# Shaping a nanobody against a Sulfitobacter DUF1127 protein

The target is a DUF1127 domain-containing protein from Sulfitobacter, and the sequence used here may be one domain of it. The site is mostly helical, with a patch of leucine, alanine and methionine among charged and polar residues.

Target sequence: MTYFTDTNVSVSAQPSRTAAFFDTIALKMRQRKVYKQTFDELCTMTARDLADLGLCRADFRRLSKEAAEMVK

Starting nanobody: ELQLVESGGGLVQAGGSLTVSCAASGRTSPISPQGWSRQAPGKERELVAVILRGGLPLYADTVKGRFTISRDNAKNTLYLQMNSLKPEDTAMYYCAAQDKDDPSLVYWGQGTQVTVSG

Computed backbone of the complex, before any changes:
Amino acid sequence: MTYFTDTNVSVSAQPSRTAAFFDTIALKMRQRKVYKQTFDELCTMTARDLADLGLCRADFRRLSKEAAEMVK
Amino acid sequence: ELQLVESGGGLVQAGGSLTVSCAASGRTSPISPQGWSRQAPGKERELVAVILRGGLPLYADTVKGRFTISRDNAKNTLYLQMNSLKPEDTAMYYCAAQDKDDPSLVYWGQGTQVTVSG
Repeated sequence: MTYFTDTNVSVSAQPSRTAAFFDTIALKMRQRKVYKQTFDELCTMTARDLADLGLCRADFRRLSKEAAEMVK
Repeated sequence: ELQLVESGGGLVQAGGSLTVSCAASGRTSPISPQGWSRQAPGKERELVAVILRGGLPLYADTVKGRFTISRDNAKNTLYLQMNSLKPEDTAMYYCAAQDKDDPSLVYWGQGTQVTVSG
């Protein structure tokens, strides 16, 4: 007979593929949101701001990807 | 009203370190301190560091590797840690914040003076 309690924290179980799938989708959605937010934010910067930071529009996609990859 | 209060400036020897801070005081408001600019006498204000909403920091080449920008969201406070300071870093340092809903609205602090001697 299998017994299960809420207080049993030492039980080891394999992750469900369904649960891992939803976690992956949730992470990907958070990363996409940060990517778009970062890209839009870079687009509001003036040419002067970008020059001060040594950046140009060719950097925006790379920087947006970097920002998205910081999300956990 | 919305306020930005910079602090931490002062006189420091070349090679020294200093941390300046900027707190968004007043209402707990929709503004986010996001960047530091500096203006030396007789020069144009230049953007030195910014931290984007996703947490990505960006720096001017002249300070990269020496300055670190960070933000404490719980305190609504922006920091600039300045290491290996040089005389050319001498300037008034201004905190900049943007309105979260209208990015064309930029708020500036009164500035904090950083003077590097030697």

Numbering is sequential along each chain, without an antibody scheme. Every structure and outcome here is a computer prediction, and none is an experimental measurement.

At the start, three leucines in the binder's CDR2 loop, L52, L56 and L58, cover the nonpolar patch. Binder Q34 and R53 hydrogen-bond to target E41. In the framework, binder E44 and R45 engage target R48, while binder L47 rests on target D49, D52 and L53. Swaps always name binder residues, and target residues are marked as such.

## CDR2 and the nonpolar patch

Q: Binder L52 packs against target E41 and L42, and G55 grazes target M70. What does L52I/G55Y do?

A: Computed binding goes down sharply, and the nanobody can no longer be placed reliably. A differently branched side chain or a ring replacing glycine may disturb the loop, but the two effects cannot be separated.

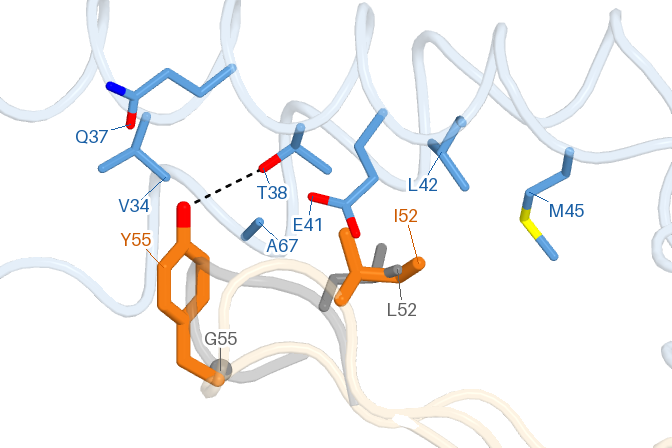
L52I/G55Y near target T38, E41 and L42, with old side chains in gray, new ones in orange and target residues in blue. Each close-up shows one of several predicted models, with close polar atoms joined by dashes; some don't hold up in repeat predictions, and the text doesn't count them.

Q: How does L52K/L58F/Y59V/Q98E fare? Besides L52, it changes L58, which lies against target L53, L55 and L63; Y59, which brushes target L53; and Q98, which has no lasting contact.

A: There is a large drop in computed binding, with no dependable pose. Putting a charge beside target L42 is one possible cause among several.

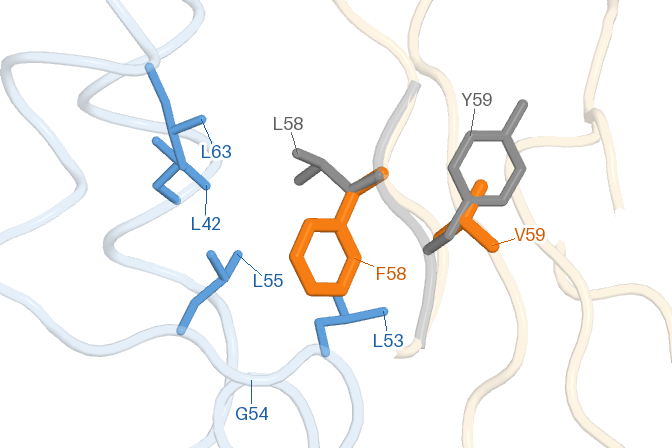
L58F/Y59V overlaid on the earlier design's pose, near target L53, L55 and L63.

Q: Binder G54, like G55, only skims target M70. What happens when both change along with L52 and Y59, in L52N/G54I/G55V/Y59M?

A: Computed binding falls steeply, and the arrangement of the complex is uncertain. The loop may need small residues to turn, or may miss the nonpolar side chain at 52.

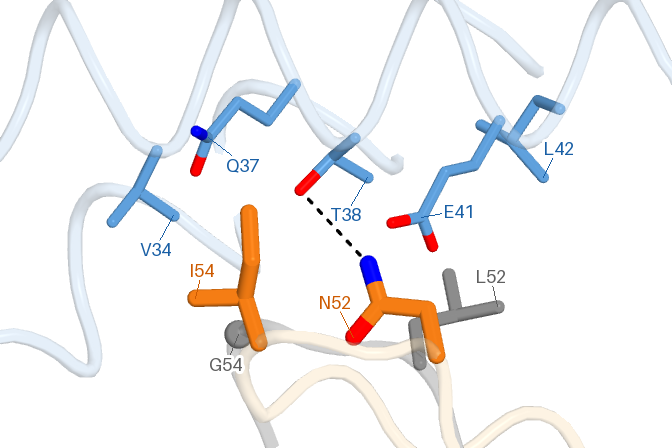
L52N/G54I beside target V34, T38, E41 and L42.

Q: What about G55M/L58F, which enlarges the glycine near target M70 and the leucine on the target's leucine cluster?

A: Computed binding goes far down. No trustworthy pose emerges to explain why, but keeping L52 is evidently not enough.

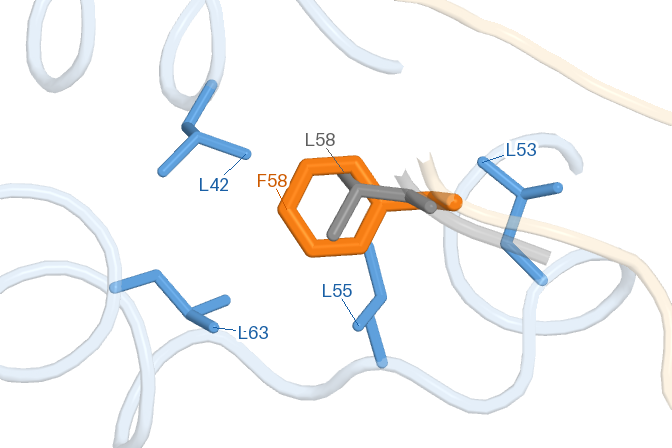
L58F among target L42, L53, L55 and L63.

## Around target E41 and M70

Q: Binder P30 has no stable contact, while R53 leans on target E41 and makes a backbone hydrogen bond to it. What follows from P30I/R53E?

A: Computed binding goes up, and this becomes the best design so far. E53 keeps the backbone bond and packs against target Q37, while I30 makes no lasting contact. Binder S32 gains a hydrogen bond to target E41, and P103 meets target T44. These gains may outweigh the like charges of binder E53 and target E41, though neither swap is tested alone.

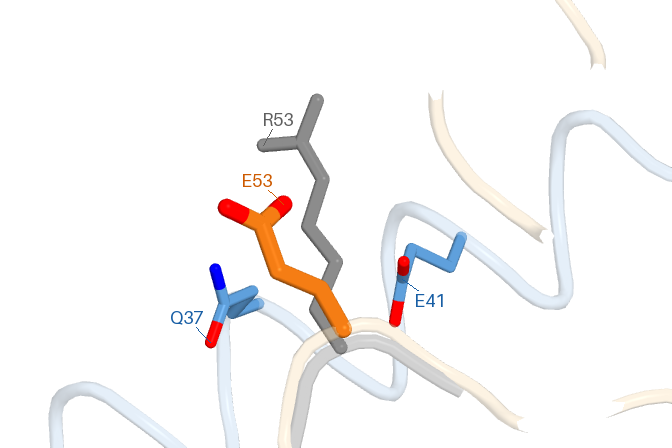
R53E next to target Q37 and E41.

Q: On this new background, S32 bonds to target E41 and G55 still grazes target M70. What does S32N/G55L do?

A: It sends computed binding down sharply and leaves no convincing pose. The pattern suggests little tolerance for bulk at 55, although S32N may contribute.

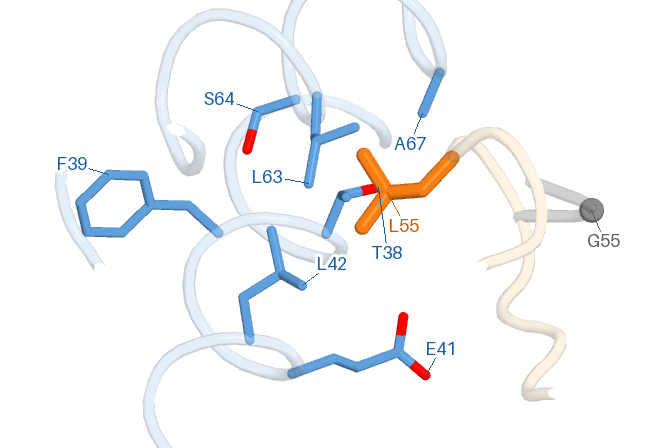
G55L overlaid on the earlier design's pose, near target T38, L42, L63 and A67.

Q: Binder L56 sits against target L63, A67 and M70. How does L52I/E53K/L56F/L58F fare, changing all three CDR2 leucines and the residue by target Q37 and E41?

A: Computed binding drops heavily, and the binder's placement is unclear. Lysine should complement target E41, so the reshaped nonpolar face seems the likelier problem.

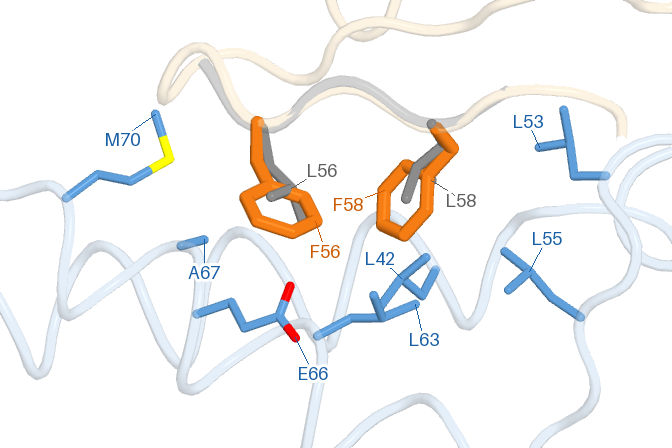
L56F/L58F overlaid on the earlier design's pose, near target L53, L63, A67 and M70.

Q: Binder V50 just reaches target M45 and L53, and L56 covers target L63, A67 and M70. What comes of V50I/L56Y?

A: Computed binding goes down by a large margin. Yet I50 packs against both its neighbors, and Y56 keeps the leucine's partners while adding a hydrogen bond to target E66. Binder P103 loses target T44, but the contacts do not readily explain so large a fall.

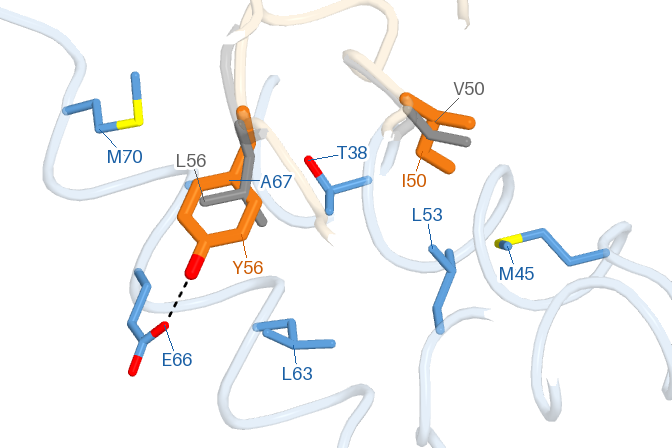
V50I/L56Y with target M45, L53, L63, E66 and M70.

## CDR1 and CDR3

Q: Binder S32 hydrogen-bonds to target E41, and D102 in CDR3 has no regular partner. What is the effect of S32G/D102N?

A: Computed binding rises, and both swaps are carried forward. Neither new residue holds a contact, but binder P33 now packs against target E41. Glycine may let CDR1 settle differently, or removing a negative charge may suit this acidic site.

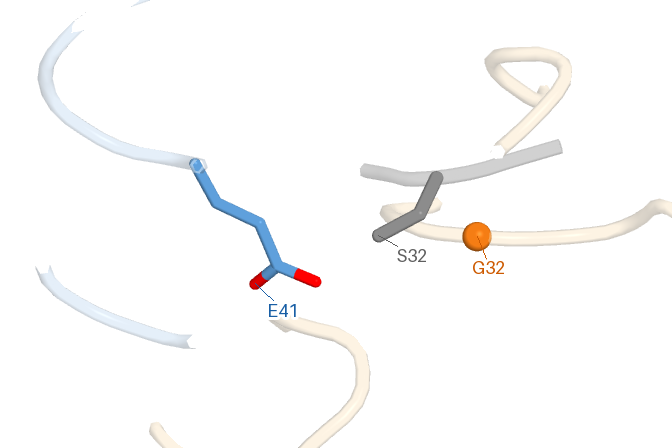
S32G beside target E41.

Q: Now P33 rests on target E41, G54 brushes target Q37, and D99 and D101 lack stable contacts. What does P33M/G54A/D99N/D101Y do?

A: Computed binding goes up, giving a new best design so far. M33 packs against target E41 and M45 and makes a backbone hydrogen bond to that glutamate. A54 lightly meets target V34, T38, A67 and M70, while N99 and Y101 have no steady partners. Binder V50 gains packing on target L53, although E53 loses target Q37 and L58 loses target L55. Methionine's reach is a plausible benefit, as is shedding acidic residues, but no swap is isolated.

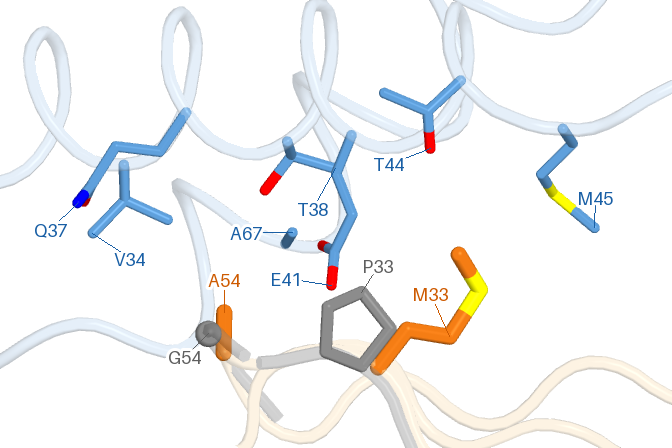
P33M/G54A near target V34, T38, E41 and M45.

## CDR2 and its neighbors across the site

Q: Binder V50 packs against target L53, which Y59 skims. L52 meets target E41 and L42, and L56 spans target L63, E66, A67 and M70. How does V50F/L52H/L56M/Y59M fare?

A: Computed binding falls a long way, without a reliable pose. Rings at 50 and 52 may crowd the interface, but there are no contacts to confirm it.

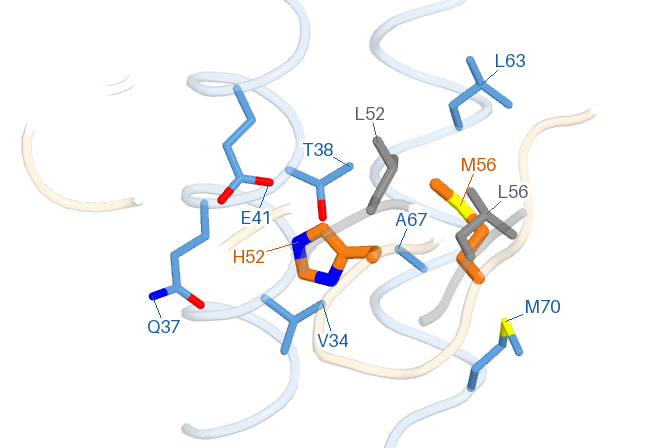
L52H/L56M near target T38, E41, L63 and M70.

Q: Binder E53 has a backbone bond to target E41, and L58 touches target L53 and L63. What happens with E53R/L58N?

A: Computed binding stays about level, and the swaps are not kept. R53 retains the backbone bond, packs against target Q37 and E41, and hydrogen-bonds to the glutamine. N58 contacts target L55 instead of the leucine's partners. Relief of charge repulsion may offset lost nonpolar packing, or both changes may matter little.

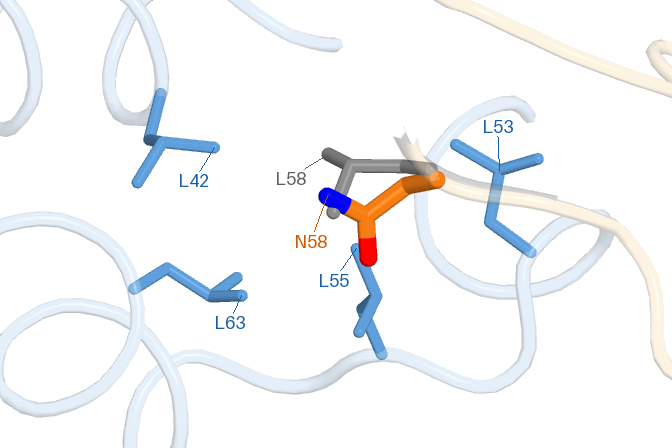
L58N among target L42, L53, L55 and L63.

Q: Binder Q98 now hydrogen-bonds to target T44, where P103 also rests. A54 lightly touches, and L56 packs against, the helix bearing target A67. What does A54S/L56I/Q98I/P103S do?

A: Computed binding goes down steeply. S54 packs against target A67, I56 and S103 keep their predecessors' partners, and L58 regains target L55. I98 cannot make glutamine's side-chain hydrogen bond and loses contact, a plausible but unproven cause.

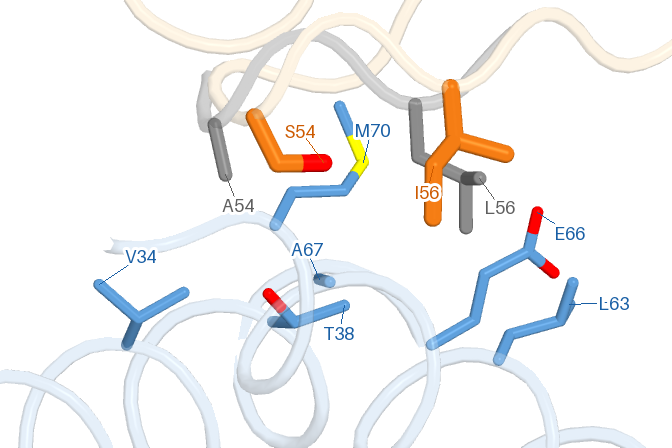
A54S/L56I near target T38, L63, A67 and M70.

Q: Binder L56 and L58 share target L63 as a partner. What results from making both aromatic with L56W/L58F?

A: A large fall in computed binding follows. W56 keeps only target A67 and M70. F58 leaves target L53 for target L42 and L55 while retaining target L63, and binder M33 stops packing against target E41. The rings probably fit this surface less well than the leucines.

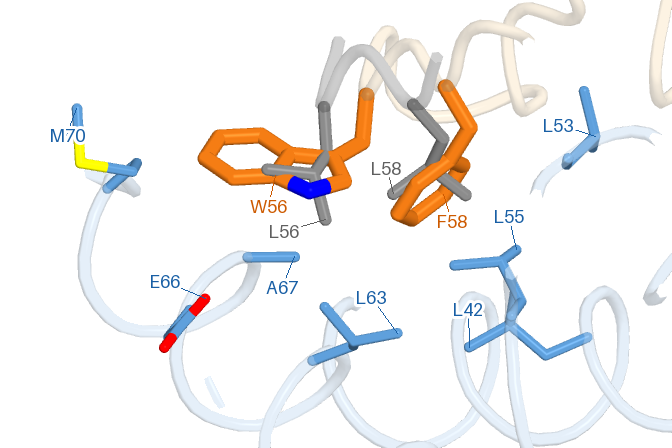
L56W/L58F against target L42, L55, L63, A67 and M70.

Q: With G55 grazing target M70 and L58 lying on target L53 and L63, what does G55K/L58S do?

A: Computed binding drops sharply, and no clear docking remains. Lysine may be hard to accommodate at 55, and serine offers the target's leucines little nonpolar surface.

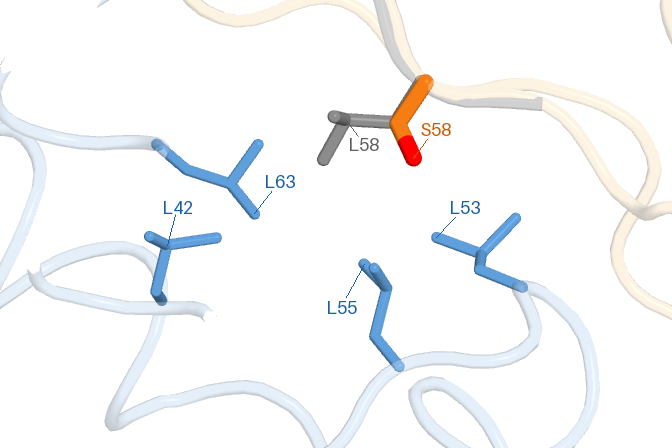
L58S overlaid on the earlier design's pose, near target L53, L55 and L63.

Q: Binder G32 brushes target E41, and E53 bonds to it. How does G32A/E53G/G55D/L58V fare, which also changes G55 by target M70 and L58 on the leucine cluster?

A: Computed binding goes down. A32 and D55 make only glancing contacts, G53 keeps the backbone bond, and V58 holds target L53 but loses target L63. Binder M33 loses its bond to target E41, and L52 trades that residue for target T38. The shorter valine and a looser hold on target E41 may both contribute.

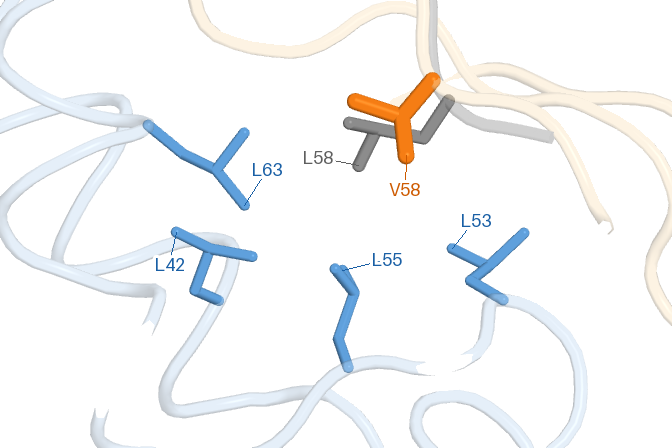
L58V near target L42, L53, L55 and L63.

Q: Binder L52 lies against target E41 and L42, and Y59 skims target L53. What is the effect of L52V/Y59F?

A: Computed binding is essentially unchanged, so the best design so far stands. V52 packs against target T38, and F59 still only brushes target L53. Binder E53 regains target Q37, while M33 loses its backbone bond to target E41. The gains and losses may cancel.

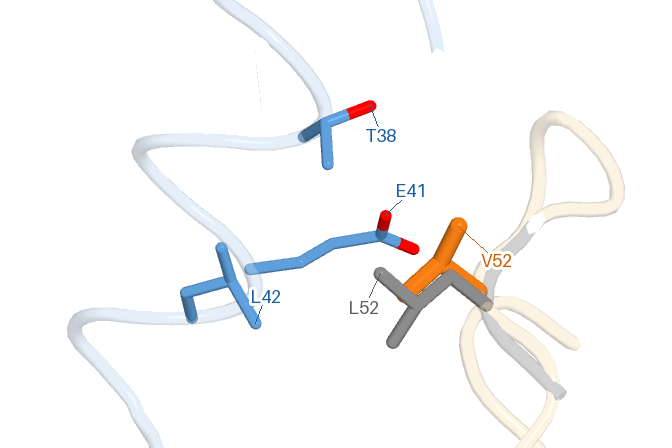
L52V beside target T38, E41 and L42.

## The whole interface

The best design overall carries P30I/S32G/P33M/R53E/G54A/D99N/D101Y/D102N. Its computed binding is far above that of the start, and its interface is predicted with confidence.

Final sequence: ELQLVESGGGLVQAGGSLTVSCAASGRTSIIGMQGWSRQAPGKERELVAVILEAGLPLYADTVKGRFTISRDNAKNTLYLQMNSLKPEDTAMYYCAAQNKYNPSLVYWGQGTQVTVSG

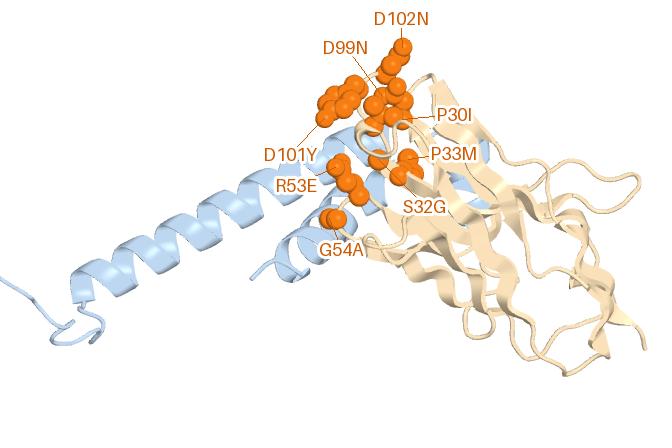
The final complex, with the target in pale blue, the binder in pale orange and side chains that differ from the start as orange spheres.

The predictions favor moderately sized aliphatic side chains on the nonpolar patch: binder V50 on target L53, L52 on target E41 and L42, L56 on target L63, E66, A67 and M70, and L58 on target L53 and L63. Valine at 52 and asparagine at 58 are tolerated in the pairs tried.

Around the patch, they favor a design with glycine at binder 32, methionine at 33 reaching target M45, and backbone hydrogen bonds linking 33 and 53 to target E41. The bond at 53 survives with arginine, glutamate or glycine. In a less acidic CDR3, polar Q98 and compact P103 meet target T44. The framework contacts, never varied, persist: binder E44 forms a salt bridge and R45 a backbone bond with target R48, and L47 covers target D49, D52 and L53.

The predictions disfavor replacing binder G55 or L56, or placing aromatic rings at 50, 52, 56 or 58. Every candidate that does so lowers computed binding, though always with other swaps present. They favor keeping the compact CDR2 face and adjusting the residues around it.